# A minibinder against a Planctomycetota thymidine kinase

Target sequence: MNHARYNRIELICGPMFSGKTTALIQRLEAARVAGRKAMAFKPALDTRYSRDELVSHDGLKLVGKCVVDVQEILQAVDTADVVGIDEIQFFDGALVDVCVTAADRGIGVILAGVDLDHRGRPFEVVEQCEAAAGLVTRLVARCARCGDVARRTQRLVPGDARIVVGGSGAYEPRCDRCFAPPD

Starting binder sequence: NSEDAIEELLETLDEEEREAFFEFFDYAKEIMNENGRLNSEEDYERFIRAVVRQFQNYLRFNQ

The two are predicted to dock like this:
């Protein structure tokens, strides 16, 4: 078992609206243009756009597979040269083991996810993927209030409800100065 | 054990959150069945752990 960073693993991370899904799709399409077989996955929990597609904020699309058990990704890698996995913050730590196993088999792994929750705390699975990745691409958004660099995701719905109607429309990017942490 | 994990999660949820959990649970089970991935007790235990942890991260993401 290897505990080193893996050049075949790239993590694309940042707040919502920073272009992570676009960046993931672009990497997978570039691989396909180069003649490589690329597969895309997303968690079944992410139903914001489509069951069978990765969809960026600006409408860019790629065919992808919903997964519940991350071991399903390993079954698919026998036929792929590169795999992309979106919204990784929803998975648990089993994802990291899958990514390392795929990389050990010579398969490229490109991960995209939100690194921090609304209180600024890192998601553990994203931290674990970052520790394994040989390349980390950190994206930023533009603050919806002032236009400066935004690294936070602001919840717009008042109260402490944990089921939020409106999907991504209930959030906006904000810089540290304009960010108002939840109560 | 997976049964304890569901019970512990449900004890932390209000009515709306429990409804959302069971909608997700049923959808995830459908996906696992379509993919032929619920063939053993071990498969079911992995499925339960996955849905519990993913729902916890979903709630945290929304918070």
């Amino acid at each position: 078992m290897n505990h080193a960073r893996y050049n075949r693993i790239e993590l694309i991370c940042g707040p919502m609206f920073s272009g992570k899904t676009t960046a993931l799709i672009q990497r997978l399409e570039a691989a396909r243009v180069a003649g490589r077989k690329a597969m895309a996955f997303k968690p079944a929990l992410d139903t914001r756009y489509s069951r069978d597609e990765l969809v960026s904020h600006d409408g860019l699309k790629l065919v992808g597979k919903c997964v519940v058990d991350v071991q399903e990704i390993l079954q698919a890698v026998d036929t792929a040269d590169v795999v992309g996995i979106d919204e990784i913050q929803f998975f648990d730590g089993a994802l990291v083991d899958v990514c390392v196993t795929a990389a050990d088999r010579g398969i490229g792994v490109i991960l995209a996810g939100v690194d921090l929750d609304h209180r600024g705390r890192p998601f553990e699975v994203v931290e674990q993927c970052e520790a394994a990745a040989g390349l980390v691409t950190r994206l930023v958004a533009r603050c919806a209030r002032c236009g400066d660099v935004a690294r936070r995701t602001q919840r717009l719905v008042p109260g402490d409800a944990r089921i939020v109607v409106g999907g991504s429309g209930a959030y906006e990017p904000r810089c540290d100065r304009c960010f108002a942490p939840p109560d | 054990n997976s049964e304890d994990a569901i019970e512990e999660l449900l004890e932390t949820l209000d009515e709306e959150e429990r409804e959302a959990f069971f909608e997700f649970f049923d959808y995830a089970k459908e996906i696992m069945n379509e993919n032929g991935r619920l063939n053993s007790e071990e498969d079911y235990e992995r499925f339960i752990r996955a849905v519990v942890r993913q729902f916890q991260n979903y709630l945290r993401f929304n918070q």

The site on this thymidine kinase consists largely of loops. Helix 2 of the 63-residue binder lies across target Ala44, Leu45 and Val68, bordered by the charged Arg51, Asp69 and Glu72. Helix 3 runs past target Phe90 and Phe123 and ends near His118, Tyr171 and the loop from Arg162 to Val165.

None of these binders was made or assayed; all structures and binding effects are predictions. Each variant is built on and compared with the incumbent, the best design so far, and its substitutions are carried forward only if it takes that place. Substitutions always refer to the binder.

## The Phe90 surface and the Arg162 loop

The first variant is E34D/Q54M/F61W. Binder Glu34 pairs with target Arg51, Gln54 hydrogen-bonds to the target's Val68 backbone, and Phe61 sits among target Met16, Phe90, Val114 and Phe123. The combination is predicted to be severely damaging. Asp34 keeps the salt bridge, Met54 trades the hydrogen bond for wider packing, and Trp61 reaches target Thr153 and Tyr171. The added packing may not repay a lost polar anchor and a bulkier ring.

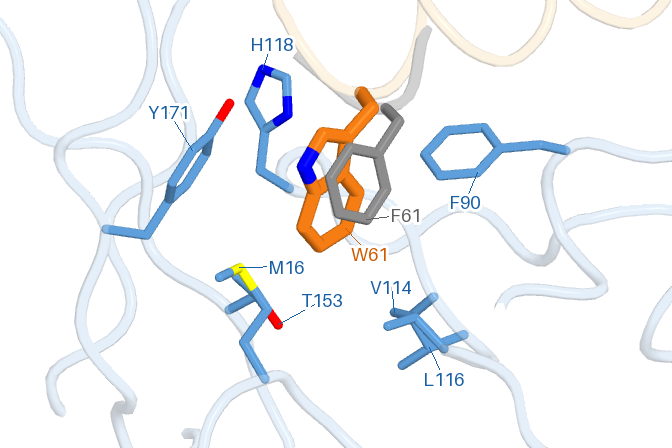
F61W, with the old side chain gray, the new one orange, and target residues including Met16, Phe90 and Tyr171 blue. Throughout, dashed lines are the polar contacts of just the one model drawn; the text follows the consensus of the predictions, so the two can differ.

In E16Y/F24Y, tyrosines replace binder Glu16, which touches target Ile163, and Phe24, which covers target Ala44 and Leu45. This variant underperforms in silico. Tyr24 keeps both partners, but Tyr16 only grazes Ile163, and binder Asn62 loses its bond to the target's Arg162 backbone. A looser hold on that loop could be responsible.

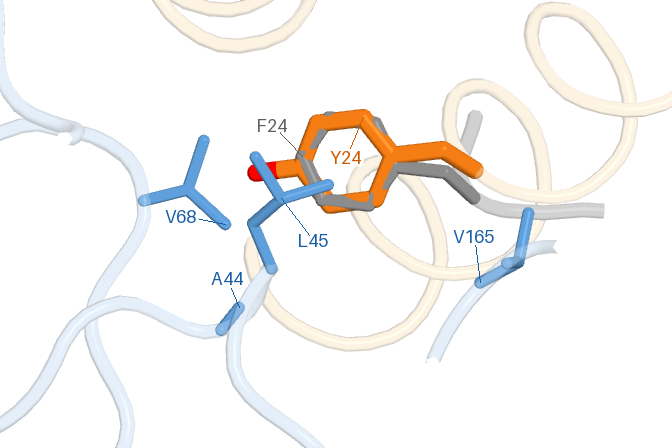
F24Y beside target Ala44, Leu45, Val68 and Val165.

E16I/N57L/Y58L alters Glu16 again, along with two binder residues lying against target Phe90: Asn57, which also bonds to the backbone of target Gln89 and Phe91, and Tyr58. The modelled interface deteriorates sharply. Ile16 leaves target Ile163, while both leucines still meet Phe90. Leucine's side chain cannot reproduce the hydrogen bonds of Asn57, a likely part of the cost.

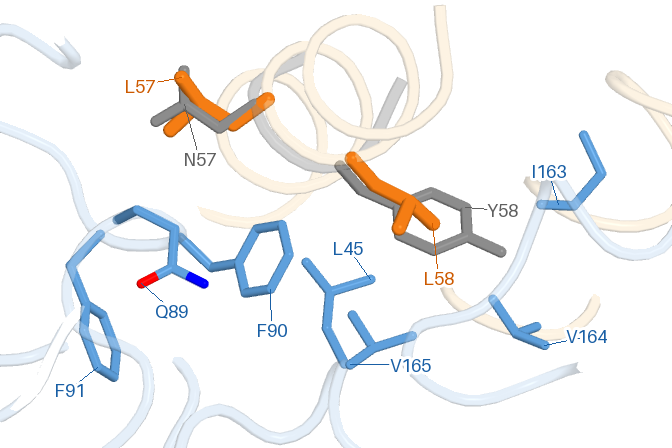
N57L/Y58L near target Leu45, Gln89, Phe90 and Phe91.

A20G/N62H changes binder Ala20, which rests on target Ile163, and Asn62, which hydrogen-bonds to target Arg155, Arg162 and Tyr171. The pair is predicted to be harmful. His62 retains only a bond to Tyr171, and Gly20 has no lasting contact. Besides thinning the interface, the changes may destabilize helix 2, since glycine forms helices poorly.

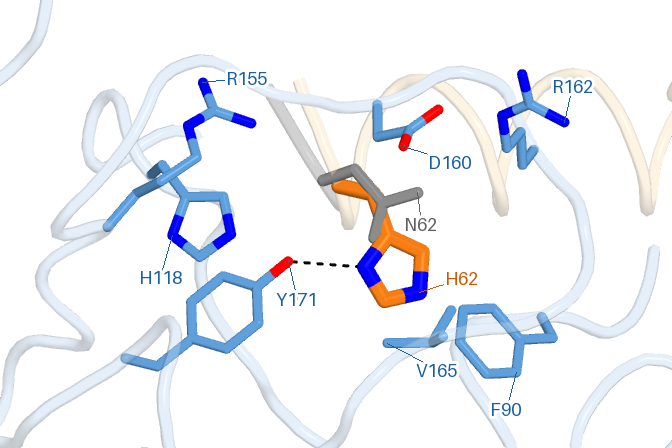
N62H among target Arg155, Arg162, Val165 and Tyr171.

Next comes L13E/R46K/Y58L. Binder Leu13 brushes target Arg162, Arg46 pairs with target Asp69, and Tyr58 spans target Leu45 and Phe90. The modelled interface deteriorates. Leu58 adds contacts with target Ile163, Val164 and Val165, but neither Glu13 nor Lys46 engages steadily. Keeping a positive charge does not guarantee keeping a salt bridge, and that loss may outweigh the new packing.

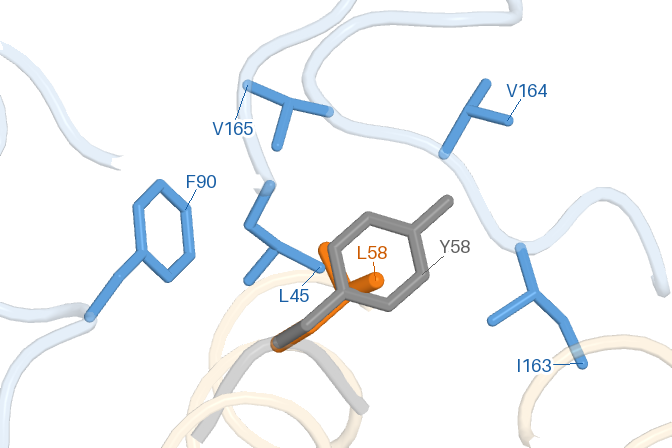
Y58L with target Leu45, Phe90 and Ile163 to Val165.

I31L/R53K/Q63R replaces binder Ile31, Arg53 and Gln63, which touch target Val68, Asp92 and Arg162, respectively. In silico, it underperforms the incumbent. Leu31 and Lys53 keep their partners, and the backbone of Arg63 bonds to target His118 and Arg119. Binder Thr12 and Glu17 release target Arg162, but the contacts do not single out a cause.

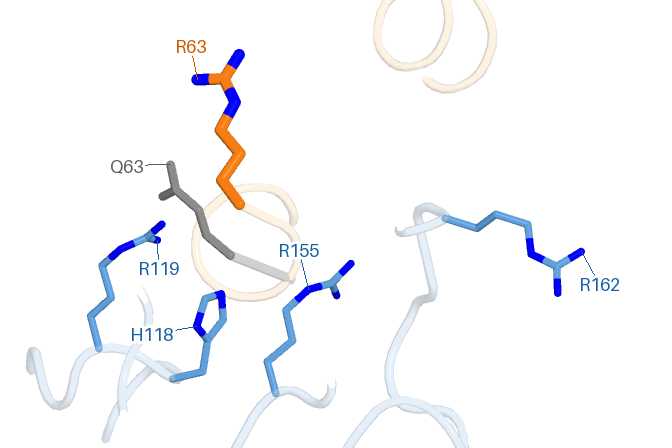
Q63R near target His118, Arg119, Arg155 and Arg162.

In E17D/Y58W, the positions are binder Glu17, which pairs with target Arg162 and lies against it and Ile163, and Tyr58, over target Leu45 and Phe90. The change is predicted to be damaging. Asp17 preserves the salt bridge without the packing, while Trp58 finds no new partner. Shortening one side chain apparently sacrifices contact that enlarging the other does not restore.

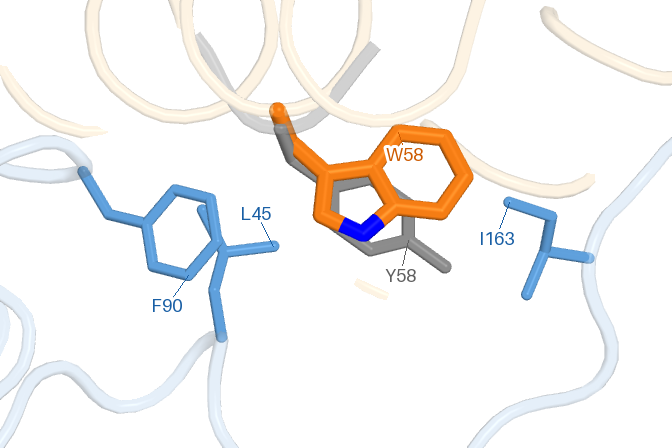
Y58W beside target Leu45, Phe90 and Ile163.

R46H/F61L revisits binder Arg46, the partner of target Asp69, and Phe61 in its hydrophobic pocket. It is predicted to be very harmful. His46 offers a hydrogen bond in place of the salt bridge, binder Arg37 also loses its bridge to Asp69, and Leu61 misses target Gln89 and Val114. An underfilled pocket and weaker charge pairing are both plausible causes.

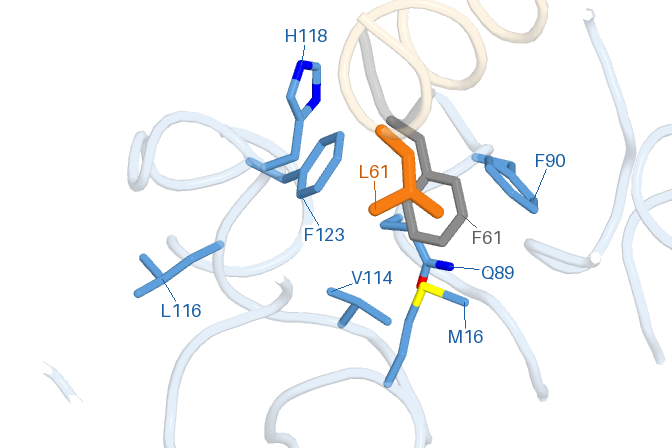
F61L among target Met16, Gln89, Phe90, Val114 and Phe123.

## Around Val68 and Leu45

A28R/F47Y/L59I changes binder Ala28 and Phe47, both against target Val68, and Leu59, against target Arg162. The variant underperforms badly in silico. The binder can no longer be placed reliably on the target, so there are no new contacts to interpret. One possibility is that a long, charged arginine cannot fit where alanine met a nonpolar surface.

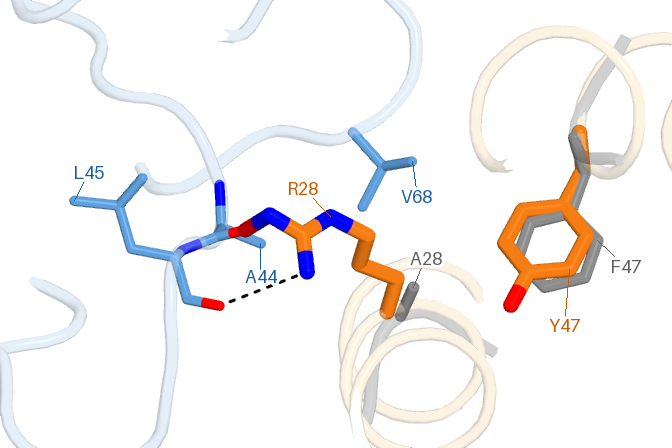
A28R/F47Y with target Ala44, Leu45 and Val68.

E16D/V51A/F55Y involves binder Glu16, on target Ile163, and Val51 and Phe55, which between them only skim target Val68, Leu45 and Ile163. Here the modelled interface deteriorates greatly. Asp16 disengages, Ala51 and Tyr55 remain marginal, and binder Thr12 and Glu17 lose target Arg162. These contacts hardly explain so large an effect; the binder's own core packing may be disturbed.

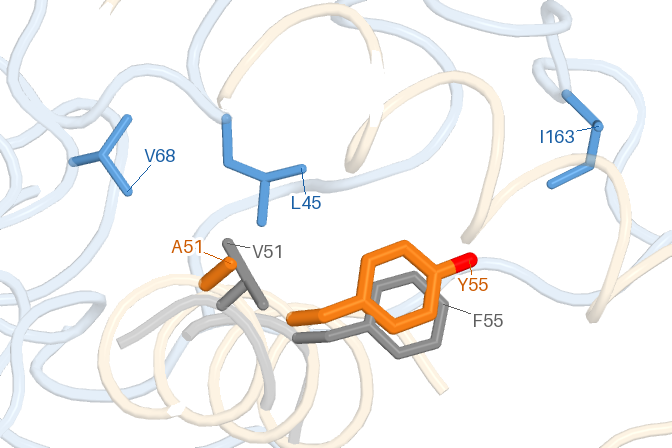
V51A/F55Y near target Leu45, Val68 and Ile163.

## Helix 3 and its neighbours

In A20I/R60Q/N62Y, the outgoing binder residues are Ala20, on target Ile163; Arg60, salt-bridged to target Asp117; and Asn62, bonded to target Arg155, Arg162 and Tyr171. The combination is predicted to be advantageous and becomes the incumbent. Ile20 keeps the Ile163 contact, and Gln60 hydrogen-bonds to Asp117. Tyr62 lies against target Phe90, Val164, Val165 and Tyr171, with a backbone-to-backbone bond to Val164. Covering this nonpolar surface plausibly helps, although no substitution is isolated. Binder Thr12 and Glu17 lose target Arg162 here too, so that loss alone is a weak explanation for the earlier setbacks.

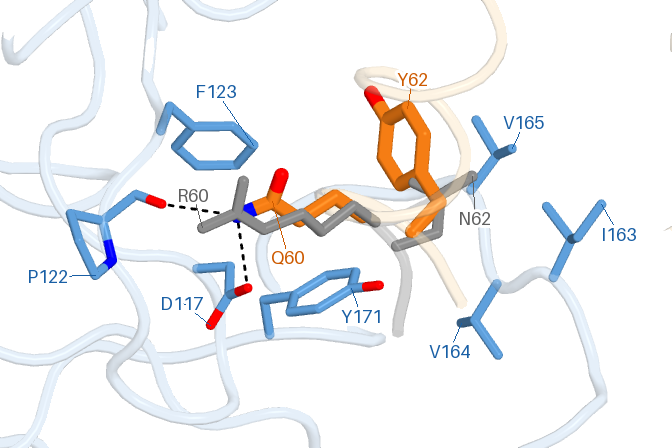
R60Q/N62Y with target Asp117, Phe123, Val164, Val165 and Tyr171.

E34M/Q54H/Y58L replaces binder Glu34, paired with target Arg51; Gln54, now bonded to target Asp92 as well as Val68; and Tyr58, now on target Leu45 and Ile163. It is predicted to be highly damaging. Met34 finds no stable partner, His54 bonds instead to the target's Ala44 backbone, and Leu58 exchanges target Leu45 for Phe90. Losing the salt bridge and both glutamine bonds probably contributes.

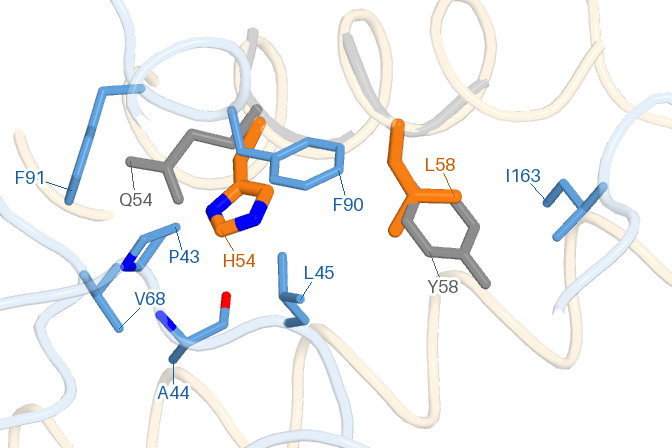
Q54H/Y58L near target Ala44, Leu45, Val68 and Phe90.

Q54F/N57Y/Y58F changes binder Gln54 and Asn57, whose amides bond to the target backbone at Val68, Gln89 and Phe91, and Tyr58, on target Leu45 and Ile163. This variant underperforms by a wide margin in silico, and no dependable binding arrangement emerges. Large rings at positions 54 and 57 may crowd the surface while depriving its backbone of partners.

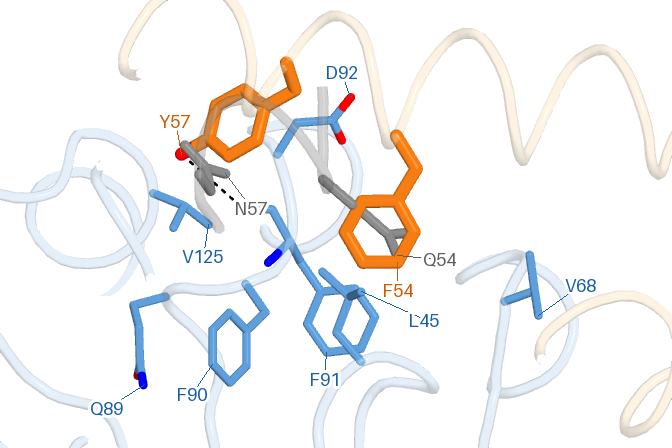
Q54F/N57Y with target Val68, Gln89, Phe90, Phe91 and Asp92.

Y27V/R46E/Y62F alters binder Tyr27, on target Ala44; Arg46, paired with target Asp69; and Tyr62, between target Phe90, Val164 and Tyr171. Together they are predicted to be harmful. Val27 and Glu46 lose contact, the latter perhaps repelled by Asp69. Phe62 lies along target Ile163 to Val165 but gives up Phe90, Tyr171 and its backbone bonds. Any of these losses could matter.

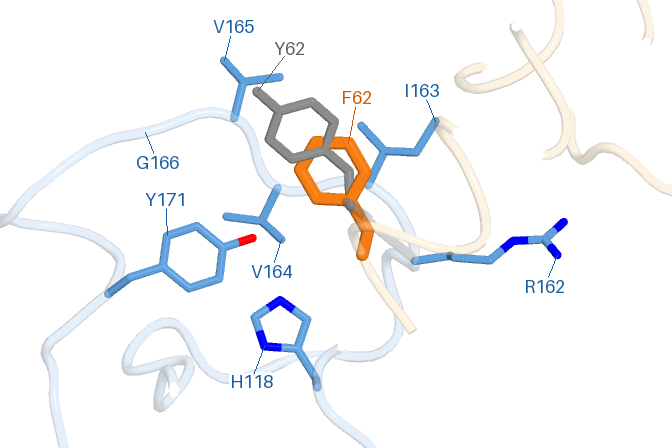
Y62F beside target Ile163, Val164, Val165 and Tyr171.

## The binder's C-terminus and the charged rim

Q60T/Q63Y changes binder Gln60, which bonds to target Asp117 and the Pro122 backbone, and Gln63, whose backbone bonds to target His118, Arg119 and Arg155. The modelled interface deteriorates markedly. Tyr63 gains contacts along the target's Arg162 loop, but Thr60 makes neither of the glutamine's hydrogen bonds. Threonine may be too short, and it is also less suited to a helix.

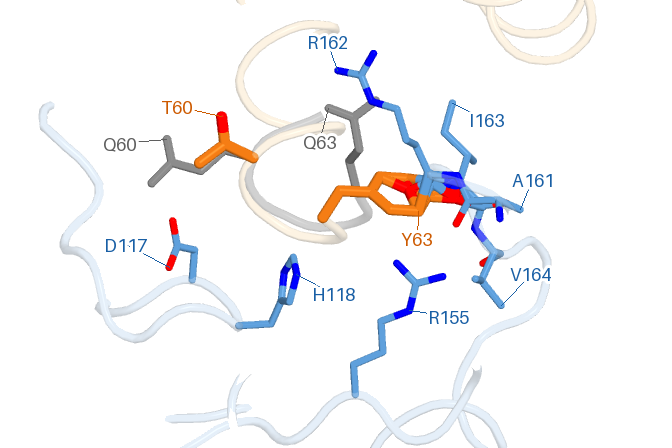
Q60T/Q63Y among target Asp117, His118, Arg155 and Arg162.

N35R/Q63R puts arginines in place of binder Asn35, hydrogen-bonded to target Glu72, and the same backbone-anchored Gln63. The pair is predicted to be helpful and is carried into a new incumbent. Arg35 forms a salt bridge with Glu72 and bonds to the target's Cys66 backbone, while Arg63 keeps the backbone bonds and leans on target Arg162. These gains seem to outweigh the nearby positive charges of target Arg51, Lys65 and Arg162. Q63R also appeared in an underperforming variant, so its own contribution is uncertain.

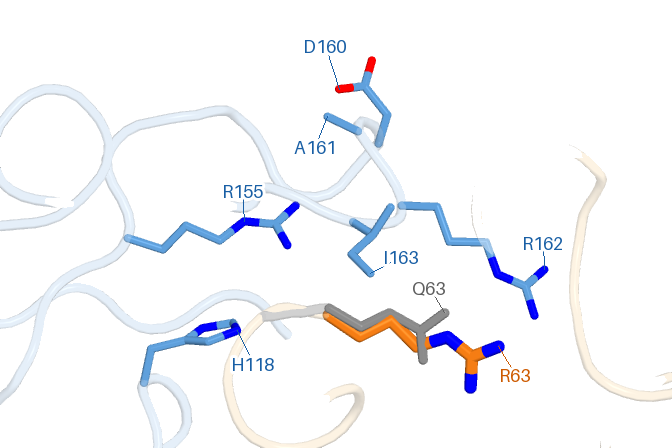
Q63R with target His118, Arg155, Ala161 and Arg162.

F24Y/R53K/Y58F replaces binder Phe24, on target Ala44 and Leu45; Arg53, on target Asp92; and Tyr58, now among target Leu45, Phe90, Ile163 and Val165. The set is predicted to be tolerated, with no clear change, and the incumbent stays. Tyr24 keeps its partners, Lys53 adds a salt bridge to target Glu124, and Phe58 loses only Phe90. Preserving the rings and the charge probably preserves most of the fit.

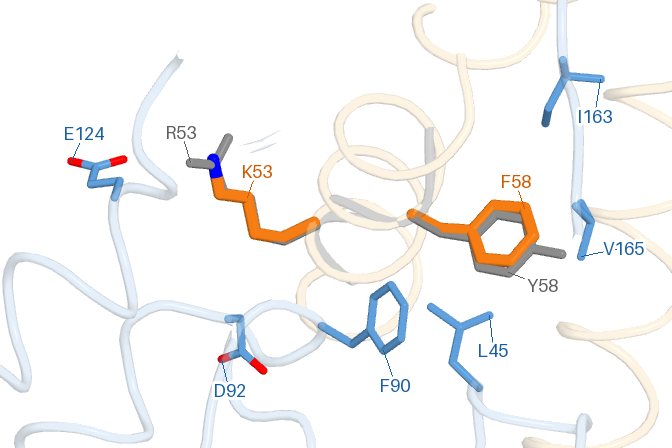
R53K/Y58F near target Leu45, Phe90, Asp92 and Glu124.

I31E/Q60Y/R63Q changes binder Ile31, on target Val68; Gln60, bonded to target Asp117; and Arg63, against target Arg162. It is predicted to be strongly damaging. Glu31 leaves Val68, Tyr60 touches Asp117 without hydrogen-bonding to it, and Gln63 retains only the backbone bonds. Placing a carboxylate at a nonpolar patch and losing the Asp117 bond are likely costs.

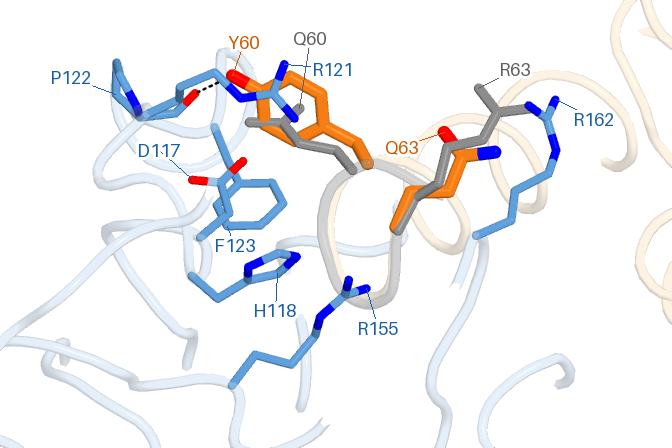
Q60Y/R63Q among target Asp117, His118, Phe123 and Arg162.

## The interface as a whole

The best design carries A20I/N35R/R60Q/N62Y/Q63R. It outperforms the starting binder in silico, and its interface is predicted with confidence.

Final binder sequence: NSEDAIEELLETLDEEEREIFFEFFDYAKEIMNERGRLNSEEDYERFIRAVVRQFQNYLQFYR

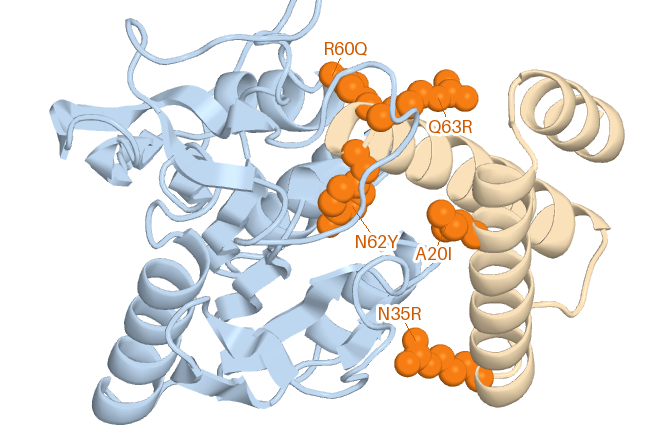
The final complex, with the target pale blue, the binder pale orange and side chains that differ from the start as orange spheres.

Because the substitutions came in groups, preferences at single positions are inferences. The predictions favor an interface carried by binder helix 3, with aromatic rings interspersed among amides. Phe61 fills the pocket formed by target Met16, Phe90, Val114 and Phe123, Tyr62 covers target Val164, Val165 and Tyr171, and tyrosine or phenylalanine at position 58 spans target Leu45 and Ile163. Binder Gln54, Asn57 and Gln60 supply hydrogen bonds to the target's exposed backbone and to its Asp92 and Asp117.

Around target Val68, the predictions favor nonpolar side chains at binder positions 28, 31, 32 and 47. Complementary charges border this patch: binder Glu34 for target Arg51, Arg35 for target Glu72, and Arg37 and Arg46 for target Asp69.

The predictions disfavor putting charge into the Val68 patch, resizing binder Phe61, replacing Arg46, and exchanging the amides at 54, 57 and 60 for side chains that cannot make the same bonds. Extra packing elsewhere is not expected to make up for those losses.